Nanobody substitutions against an Acidocella Smr/MutS family protein

The target is a Smr/MutS family protein from an unclassified Acidocella, possibly a single domain of it.

Target sequence: ALEGAPAGLDKATWAKFRTQKIRAEARLDLHGHTATHAHAEVRRFLEAAHDLHMRCVEIITGQGEVIARELPHWLNAPGLRPLILAISHPHARNRGAVRVLLRRIRA

Starting nanobody, numbered sequentially along the chain: QVQLQESGGGLVQPGGSLRLSCAASGRTVSDYLNSWFRQAPGKEREFVAVALWDGSTAFYADSVQGRFTVSRDDAKNTVYLQMNSLKPEDTAVYYCAIAERRSGRPPIMYWGQGTQVTVSS

This is the structural model for those sequences.
């Protein structure tokens, strides 16, 4: 699972990420999407964000929705997991937003 | 080798519109992600918009969603950014960029020289 402090990520970076000190460079808002469309959008969004060398992005799902429950499973799938260094929920009271720290592209 | 040349920048009043163009040579724009970034004085370069390979799917920065539209014309090998309802905060140098995926290697970004957009009364 992607939750919790990931192996290989230094504590200072993890702390900055969890406290929103690493700026999200793009946001994907999934309100109003079916689960099928949301899944496809998440995949395409993260692939594009990674290809564009983005470090951190945010995905808005809403609370108590099927999409919010499924998102962690989608992120953990083989096609996306390799792109992701960590995830976090930026607000304890609002579980409908997920921050994604992407793996850096190295030369 | 790829070369990207932006054009269409200028001075415009708040609420106005402007269309930026990015002409590509050396590469076919439909083979790549086509994107726009911008940089205001004293700030980091930030993402604005990206058009995906299929030409119909795009993602936008929150601050421009609903106001900007990215598109491309494959026959002219040109990417466009239509900017409507412009605000002073949109003032920046706008850069087009393409990303090339490479099997087994990190993607490469290619950048244009930039075009200035100034939104002021």
């Amino acid at each position: 699972a992607l939750e919790g402090a990931p192996a290989g990520l230094d504590k200072a970076t993890w702390a900055k990420f969890r406290t929103q000190k690493i700026r999200a460079e793009a946001r994907l808002d999934l309100h109003g999407h079916t689960a099928t469309h949301a899944h496809a959008e998440v995949r395409r969004f993260l692939e594009a964000a990674h290809d564009l060398h983005m470090r951190c992005v945010e995905i808005i799902t809403g609370q108590g929705e099927v999409i919010a429950r499924e998102l962690p499973h989608w992120l953990n799938a083989p096609g996306l997991r390799p792109l992701i260094l960590a995830i976090s929920h930026p607000h304890a009271r609002n579980r409908g937003a997920v921050r994604v720290l992407l793996r850096r592209i190295r030369a | 080798q790829v070369q990207l040349q932006e054009s269409g920048g200028g001075l415009v009043q708040p609420g106005g519109s402007l269309r930026l163009s990015c002409a590509a040579s050396g590469r076919t724009v439909s083979d790549y992600l086509n994107s726009w970034f911008r940089q205001a004085p004293g700030k980091e370069r930030e993402f604005v918009a990206v058009a995906l390979w299929d030409g119909s799917t795009a993602f936008y920065a929150d601050s421009v969603q609903g106001r900007f539209t990215v598109s491309r014309d494959d026959a002219k090998n040109t990417v466009y950014l239509q900017m409507n309802s412009l605000k002073p905060e949109d003032t920046a140098v706008y850069y087009c960029a393409i990303a090339e995926r490479r099997s087994g290697r990190p993607p490469i970004m290619y950048w244009g020289q930039g075009t200035q957009v100034t939104v002021s009364s």

Every structure and binding effect described here is computed rather than measured.

The first trial combines L52Y, R101S and P107V. The binder's L52, in CDR2, lies against target R44; in CDR3, R101 forms a salt bridge with target D51, and P107 rests on target D51 and I105, with a backbone hydrogen bond to H53. Compared with the starting design, the three produce far looser predicted binding. No reliable pose emerges. Serine cannot supply the salt bridge, but any of the changes could be responsible.

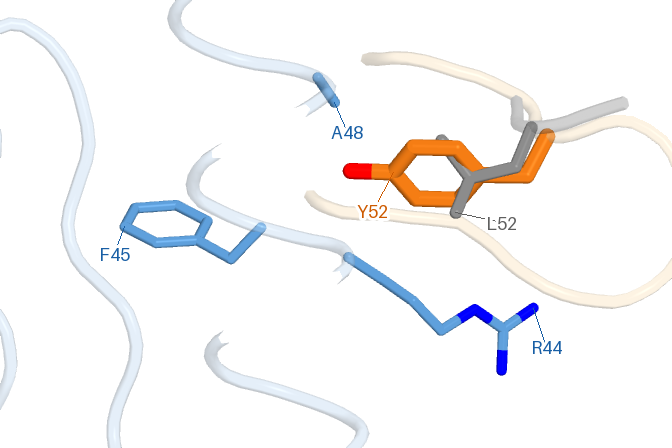
L52Y overlaid on the earlier pose near target R44, F45 and A48, with the old side chain gray, the new one orange and target residues blue. Only one of the repeated predictions is pictured each time, with dashes for its possible hydrogen bonds; the text counts only contacts that most of the models share.

Trial 2 makes L52Q and R101T, again replacing the binder's leucine beside target R44 and its arginine paired with target D51. With these, the binder may well bind much less avidly, and the model cannot place it confidently. Both trials so far remove the positive charge facing D51, a plausible shared cause, though both also alter binder position 52.

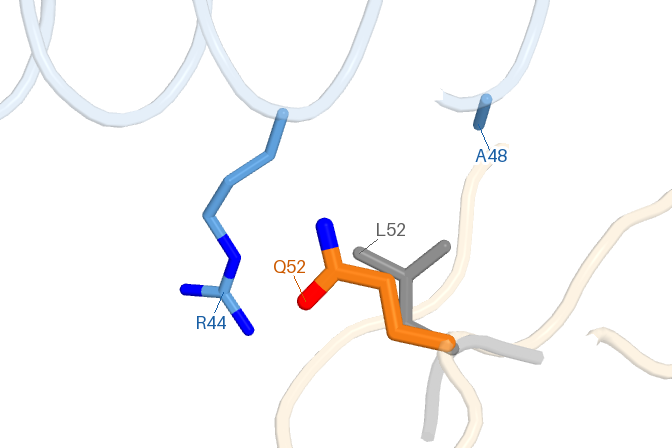
L52Q overlaid on the earlier pose, with target R44 and A48.

Trial 3 pairs L33K with W53P. The binder's L33, in CDR1, sits against target A48 and D51, while W53, in CDR2, only grazes D51. Introducing the pair increases predicted affinity, and this becomes the running best. K33 keeps the leucine's packing and adds a salt bridge to D51, P53 makes no lasting contact, and binder F59 now reaches target A48. Lysine probably suits the spot because its hydrocarbon stem can cover alanine while its tip meets the carboxylate, although the proline may contribute too.

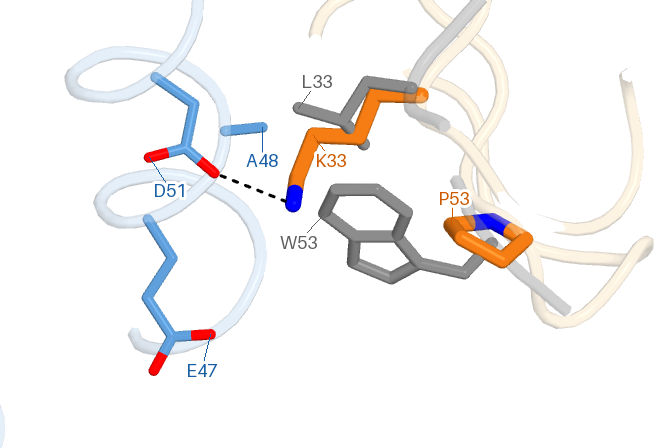
L33K and W53P, with target E47, A48 and D51.

Trial 4 tries D54R and R101K. In the running best, binder D54 only brushes target R44, and R101 pairs with target D51. The prediction for this pair is much worse binding. K101 retains the salt bridge, R54 finds no stable partner, and binder F59 leaves target A48. Replacing an acid with a base near R44 may be unfavorable, or lysine may be a poor stand-in for arginine's broad, flat head.

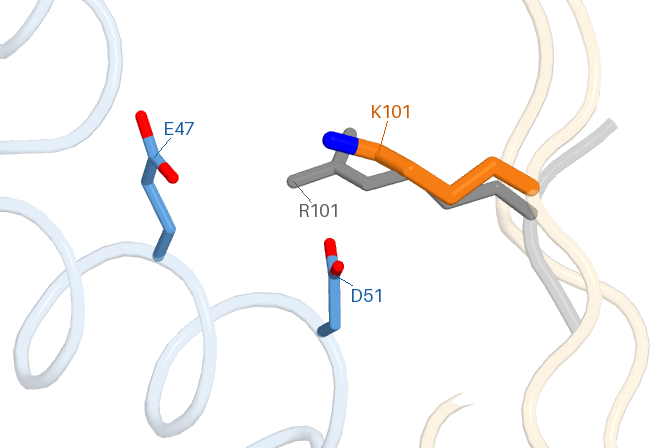
R101K, with target E47 and D51.

Trial 5 makes T57S in CDR2 and A99L in CDR3. The threonine is in marginal contact with target E41 and R44, as is the alanine with target D51 and L52. Together, the substitutions improve predicted affinity, and both are carried forward. S57 hydrogen-bonds to E41, L99 packs against D51 and L52, and binder Y60 gains a backbone-to-backbone hydrogen bond with target R27. The new contacts apparently outweigh some packing lost by binder K33, S35 and F59, though the credit cannot be divided between serine and leucine.

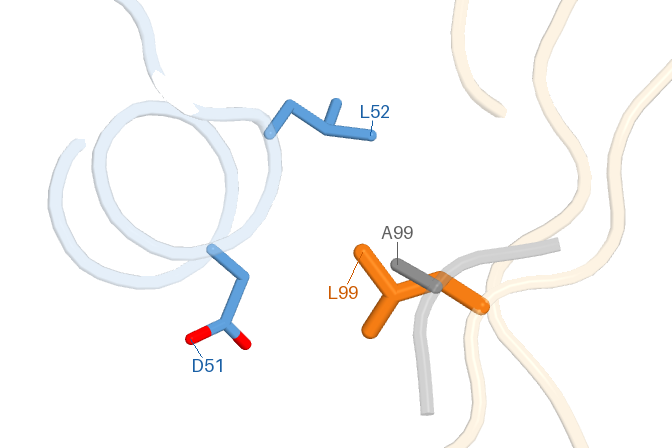
A99L, with target D51 and L52.

Trial 6 combines S35N with L99N. Binder S35, in CDR1, now scarcely reaches target L52, whereas L99 lies against both that leucine and D51. According to the prediction, the variant binds far worse than the running best. Neither asparagine makes more than a glancing contact. The likely cost is giving up hydrophobic packing and setting polar amides beside the target's leucine.

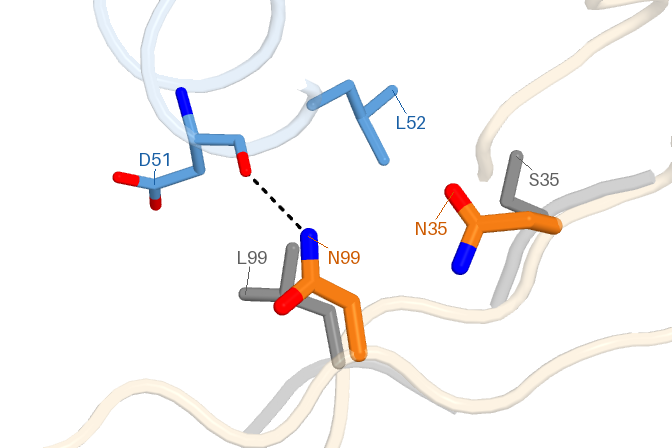
L99N and S35N, with target D51 and L52.

Trial 7 takes S35N with F59Y. The serine is at the margin of target L52, and binder F59, in CDR2, nestles against target L28, R44 and F45. Relative to the running best, the pair produces much looser computed binding. Y59 preserves the ring's packing and even hydrogen-bonds to target E41, but N35 remains marginal and binder Y60 loses its backbone bond to target R27. The hydroxyl may shift the strand, or the asparagine shared with trial 6 may be the problem.

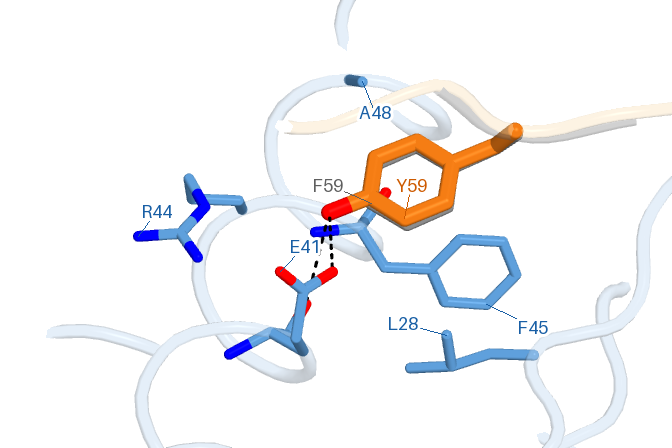
F59Y, with target L28, E41, R44, F45 and A48.

Trial 8 makes F59G and P107V, replacing the binder's ring against target L28, R44 and F45 and its proline against target D51 and I105. With these, the binder is expected to bind far less avidly. There is no trustworthy pose to inspect, but glycine presumably leaves a hydrophobic patch uncovered, and valine may make CDR3 more flexible.

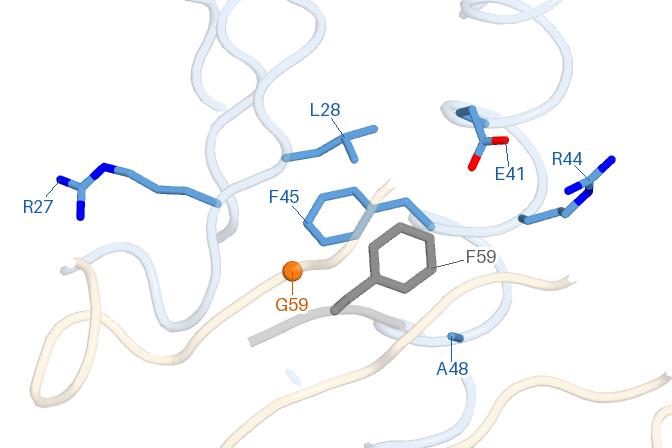
F59G, with target R27, L28, E41, R44, F45 and A48.

Trial 9 combines S35R, S57N and F59Y. The outgoing residues respectively skim target L52, hydrogen-bond to target E41, and pack against target L28, R44 and F45. Introducing all three sharply decreases predicted affinity, and the complex has no well-defined arrangement. Every replacement is larger than the original, so crowding is plausible, especially with a charged arginine near the target's leucine.

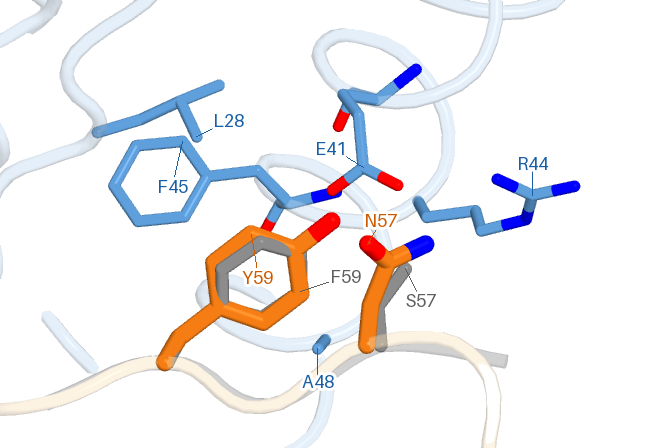
F59Y and S57N overlaid on the earlier pose, with target L28, E41, R44, F45 and A48.

Trial 10 pairs L52G with P106V. The binder's leucine leans on target R44, and its P106, in CDR3, lightly touches target I105. The computed verdict is far worse, with no dependable pose. Both substitutions give the backbone more freedom, so the cost may lie in loop shape as well as lost packing.

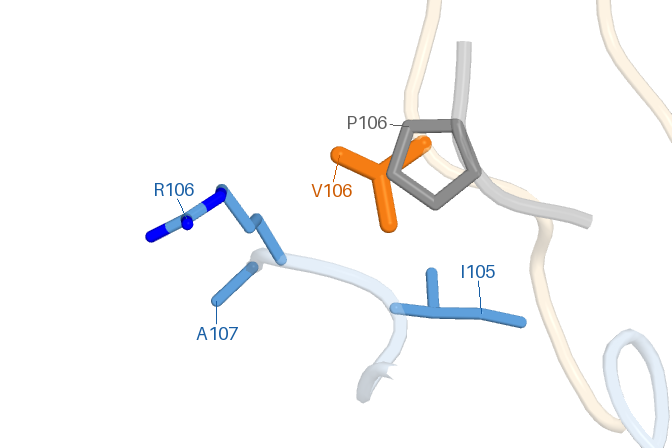
P106V, with target I105, R106 and A107.

Trial 11 makes S35G, L52S and P107V. Binder S35 sits at the edge of target L52, binder L52 meets target R44, and P107 covers target D51 and I105. The set greatly weakens predicted affinity. G35 and S52 hold no persistent contact, and V107 keeps D51 but loses I105. Binder L99 also comes away from target D51, and M109 from target L52. Binder S56 gains a hydrogen bond to R44, but that seems poor compensation for such widespread loss of packing.

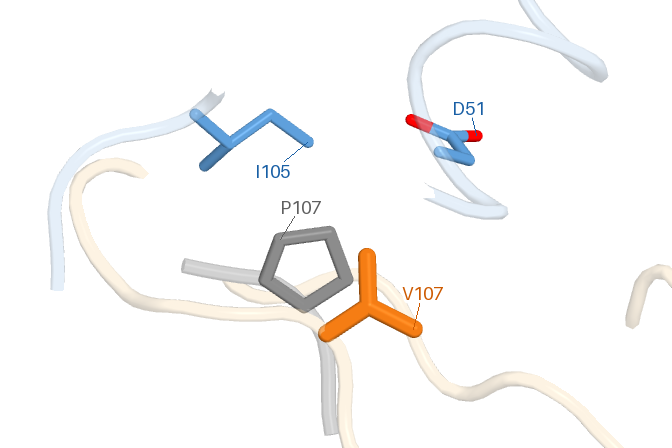
P107V, with target D51 and I105.

Trial 12 tries S35E and L52I, changing the binder's serine near target L52 and its leucine against target R44. The variant is predicted to bind far worse than the running best, and its placement is uncertain. Isoleucine is chemically the milder change, so I suspect the glutamate, which would put a charge beside a hydrophobic residue and not far from target D51. This trial cannot separate the two.

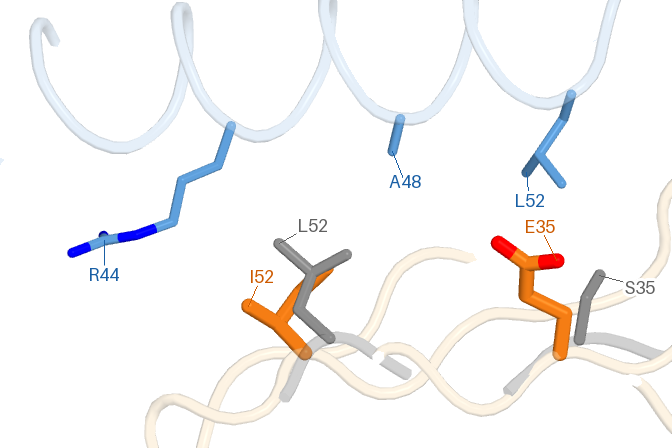
L52I and S35E, with target R44, A48 and L52.

Trial 13 changes two CDR2 neighbors, with S56F and S57G. S56 only grazes target E41 and R44, while S57 hydrogen-bonds to E41. Against the running best, the pair produces much looser modelled binding. F56 packs against R44, but G57 has no lasting contact. The added ring apparently cannot make up for the missing hydroxyl, or for a change in the shape of the turn.

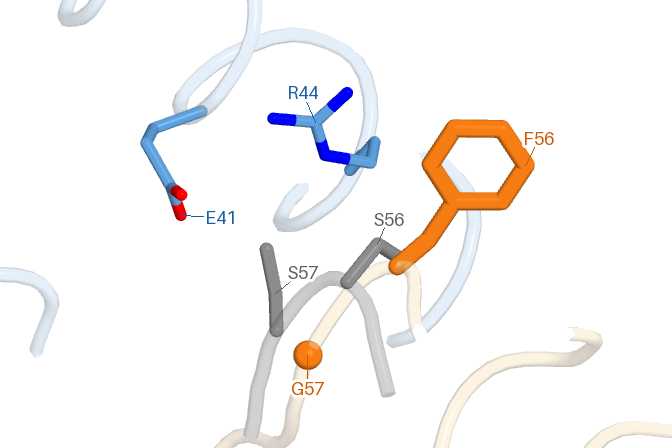
S56F and S57G, with target E41 and R44.

Trial 14 combines F59T and R101K. The phenylalanine covers target L28, R44 and F45, and the arginine both packs and pairs with target D51. With these substitutions, the binder may well bind much less avidly. No convincing pose results. Threonine is probably too small to replace the ring, although lysine at 101 also accompanied a large predicted loss in trial 4.

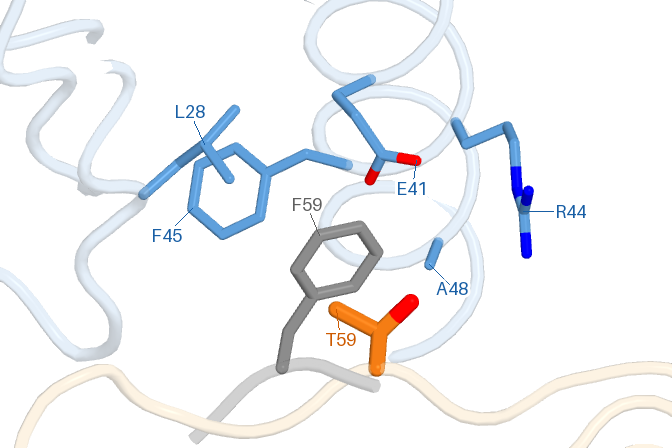
F59T, with target L28, E41, R44, F45 and A48.

Trial 15 makes K33R and S57R. Binder K33 lies on target A48 and forms a salt bridge with D51, and binder S57 bonds to target E41. Introducing the two arginines greatly decreases predicted affinity and leaves the binding mode unresolved. Although each has an acid nearby, their bulk may not fit, and R57 would also approach the like charge of target R44.

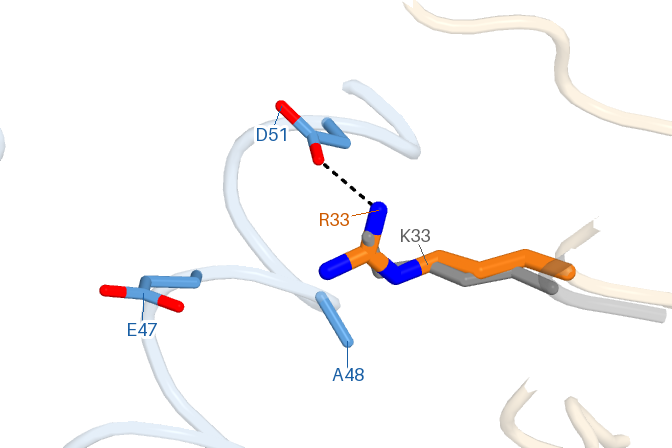
K33R, with target E47, A48 and D51.

Trial 16 pairs S57E with R101K, altering the binder's hydrogen-bond partner for target E41 and its arginine at target D51. The prediction comes out much worse. K101 keeps both packing and salt bridge. E57 gains a salt bridge with target R44, but presses against the similarly charged E41. With opposite charges side by side on the target, a neutral hydroxyl may suit position 57 better than either charge. Still, R101K has now appeared in three large predicted losses and could share the blame.

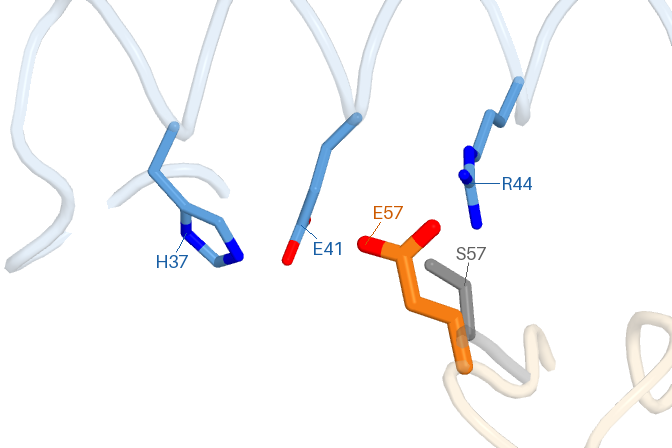
S57E, with target H37, E41 and R44.

Trial 17 combines S56G, S57L and F59Y. Binder S56 skims target E41 and R44, S57 bonds to E41, and F59 rests on target L28, R44 and F45. These changes strongly weaken predicted affinity, and the model settles on no clear pose. Leucine's side chain cannot hydrogen-bond to E41, which offers one explanation; the recurring tyrosine offers another.

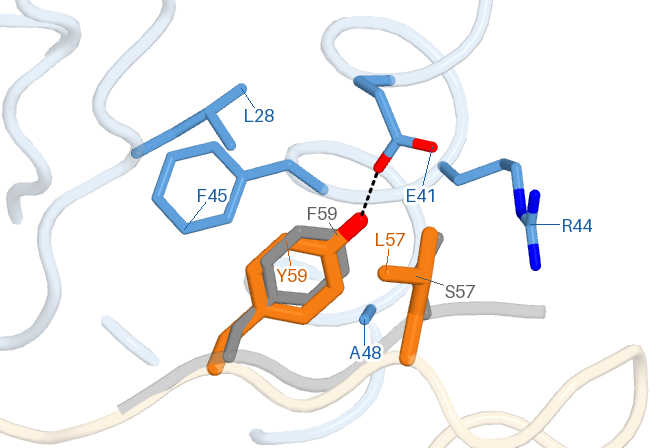
F59Y and S57L overlaid on the earlier pose, with target L28, E41, R44, F45 and A48.

Trial 18 makes S56G and M109P. The serine has only slight contact with target E41 and R44, while the methionine, in CDR3, packs against target L52. According to the prediction, this variant binds far worse than the running best. Neither new residue stays in contact, and binder Y60 loses its backbone bond to target R27. Proline probably withdraws hydrophobic cover from the target's leucine and may distort the base of CDR3.

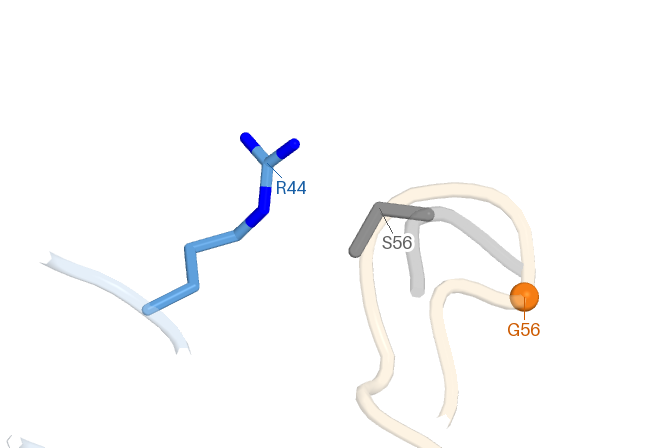
S56G, with target R44.

Trial 19 combines L52T, S56R and M109L. Binder L52 lies against target R44, S56 brushes target E41 and R44, and M109 meets target L52. Compared with the running best, the three produce tighter predicted binding, and all are kept. T52 still packs on R44, L109 still packs on target L52, and R56 has no stable contact. Binder S57 now hydrogen-bonds to R44 as well as E41. The compact threonine may let CDR2 settle closer while preserving packing that serine lost, but no substitution here is tested alone.

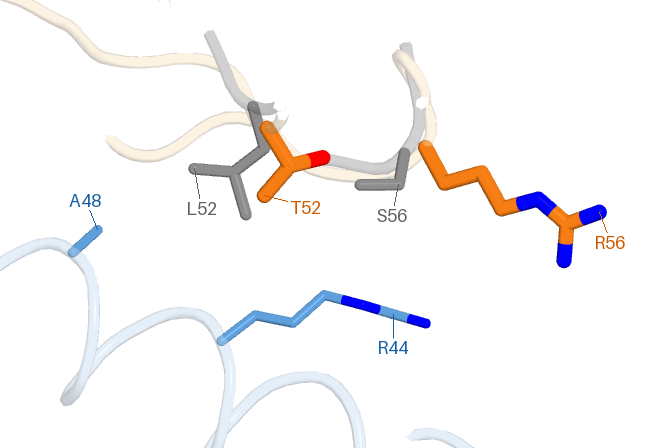
L52T and S56R, with target R44 and A48.

That variant is the overall best, carrying L33K, L52T, W53P, S56R, T57S, A99L and M109L. It has a confidently modelled interface and is predicted to bind far better than the starting design.

Final sequence: QVQLQESGGGLVQPGGSLRLSCAASGRTVSDYKNSWFRQAPGKEREFVAVATPDGRSAFYADSVQGRFTVSRDDAKNTVYLQMNSLKPEDTAVYYCAILERRSGRPPILYWGQGTQVTVSS

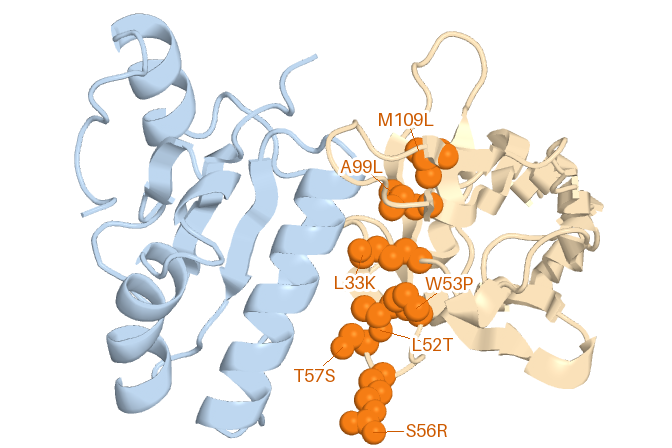
The whole final complex, with the target pale blue, the binder pale orange and side chains that differ from the start as orange spheres.

The predictions favor a binder that surrounds target L52 with hydrophobic side chains, here F37, F47, V50, L99 and L109, with F47 also covering target A26 and M54. The neighboring target D51 is best met by positive charges, lysine at binder position 33 and arginine at 101. Binder prolines 106 and 107 rest on target I105, and phenylalanine at 59 covers target L28, R44 and F45. The target's E41 and R44 pair is suited by a small hydroxyl, serine at 57, with threonine at 52 packing against the arginine. Target R27 takes a salt bridge from binder D62 and a backbone hydrogen bond from Y60.

The predictions disfavor large or charged residues at binder positions 35 and 57, polar residues or proline in place of the leucines covering target L52, and loss of the CDR3 prolines. Every replacement tried for F59 or R101 also accompanies a large predicted loss, even the conservative tyrosine and lysine. Because substitutions always came in groups, these preferences are inferences from combinations, and they warn against counting on a new hydrogen bond or salt bridge when existing contacts are given up to make it.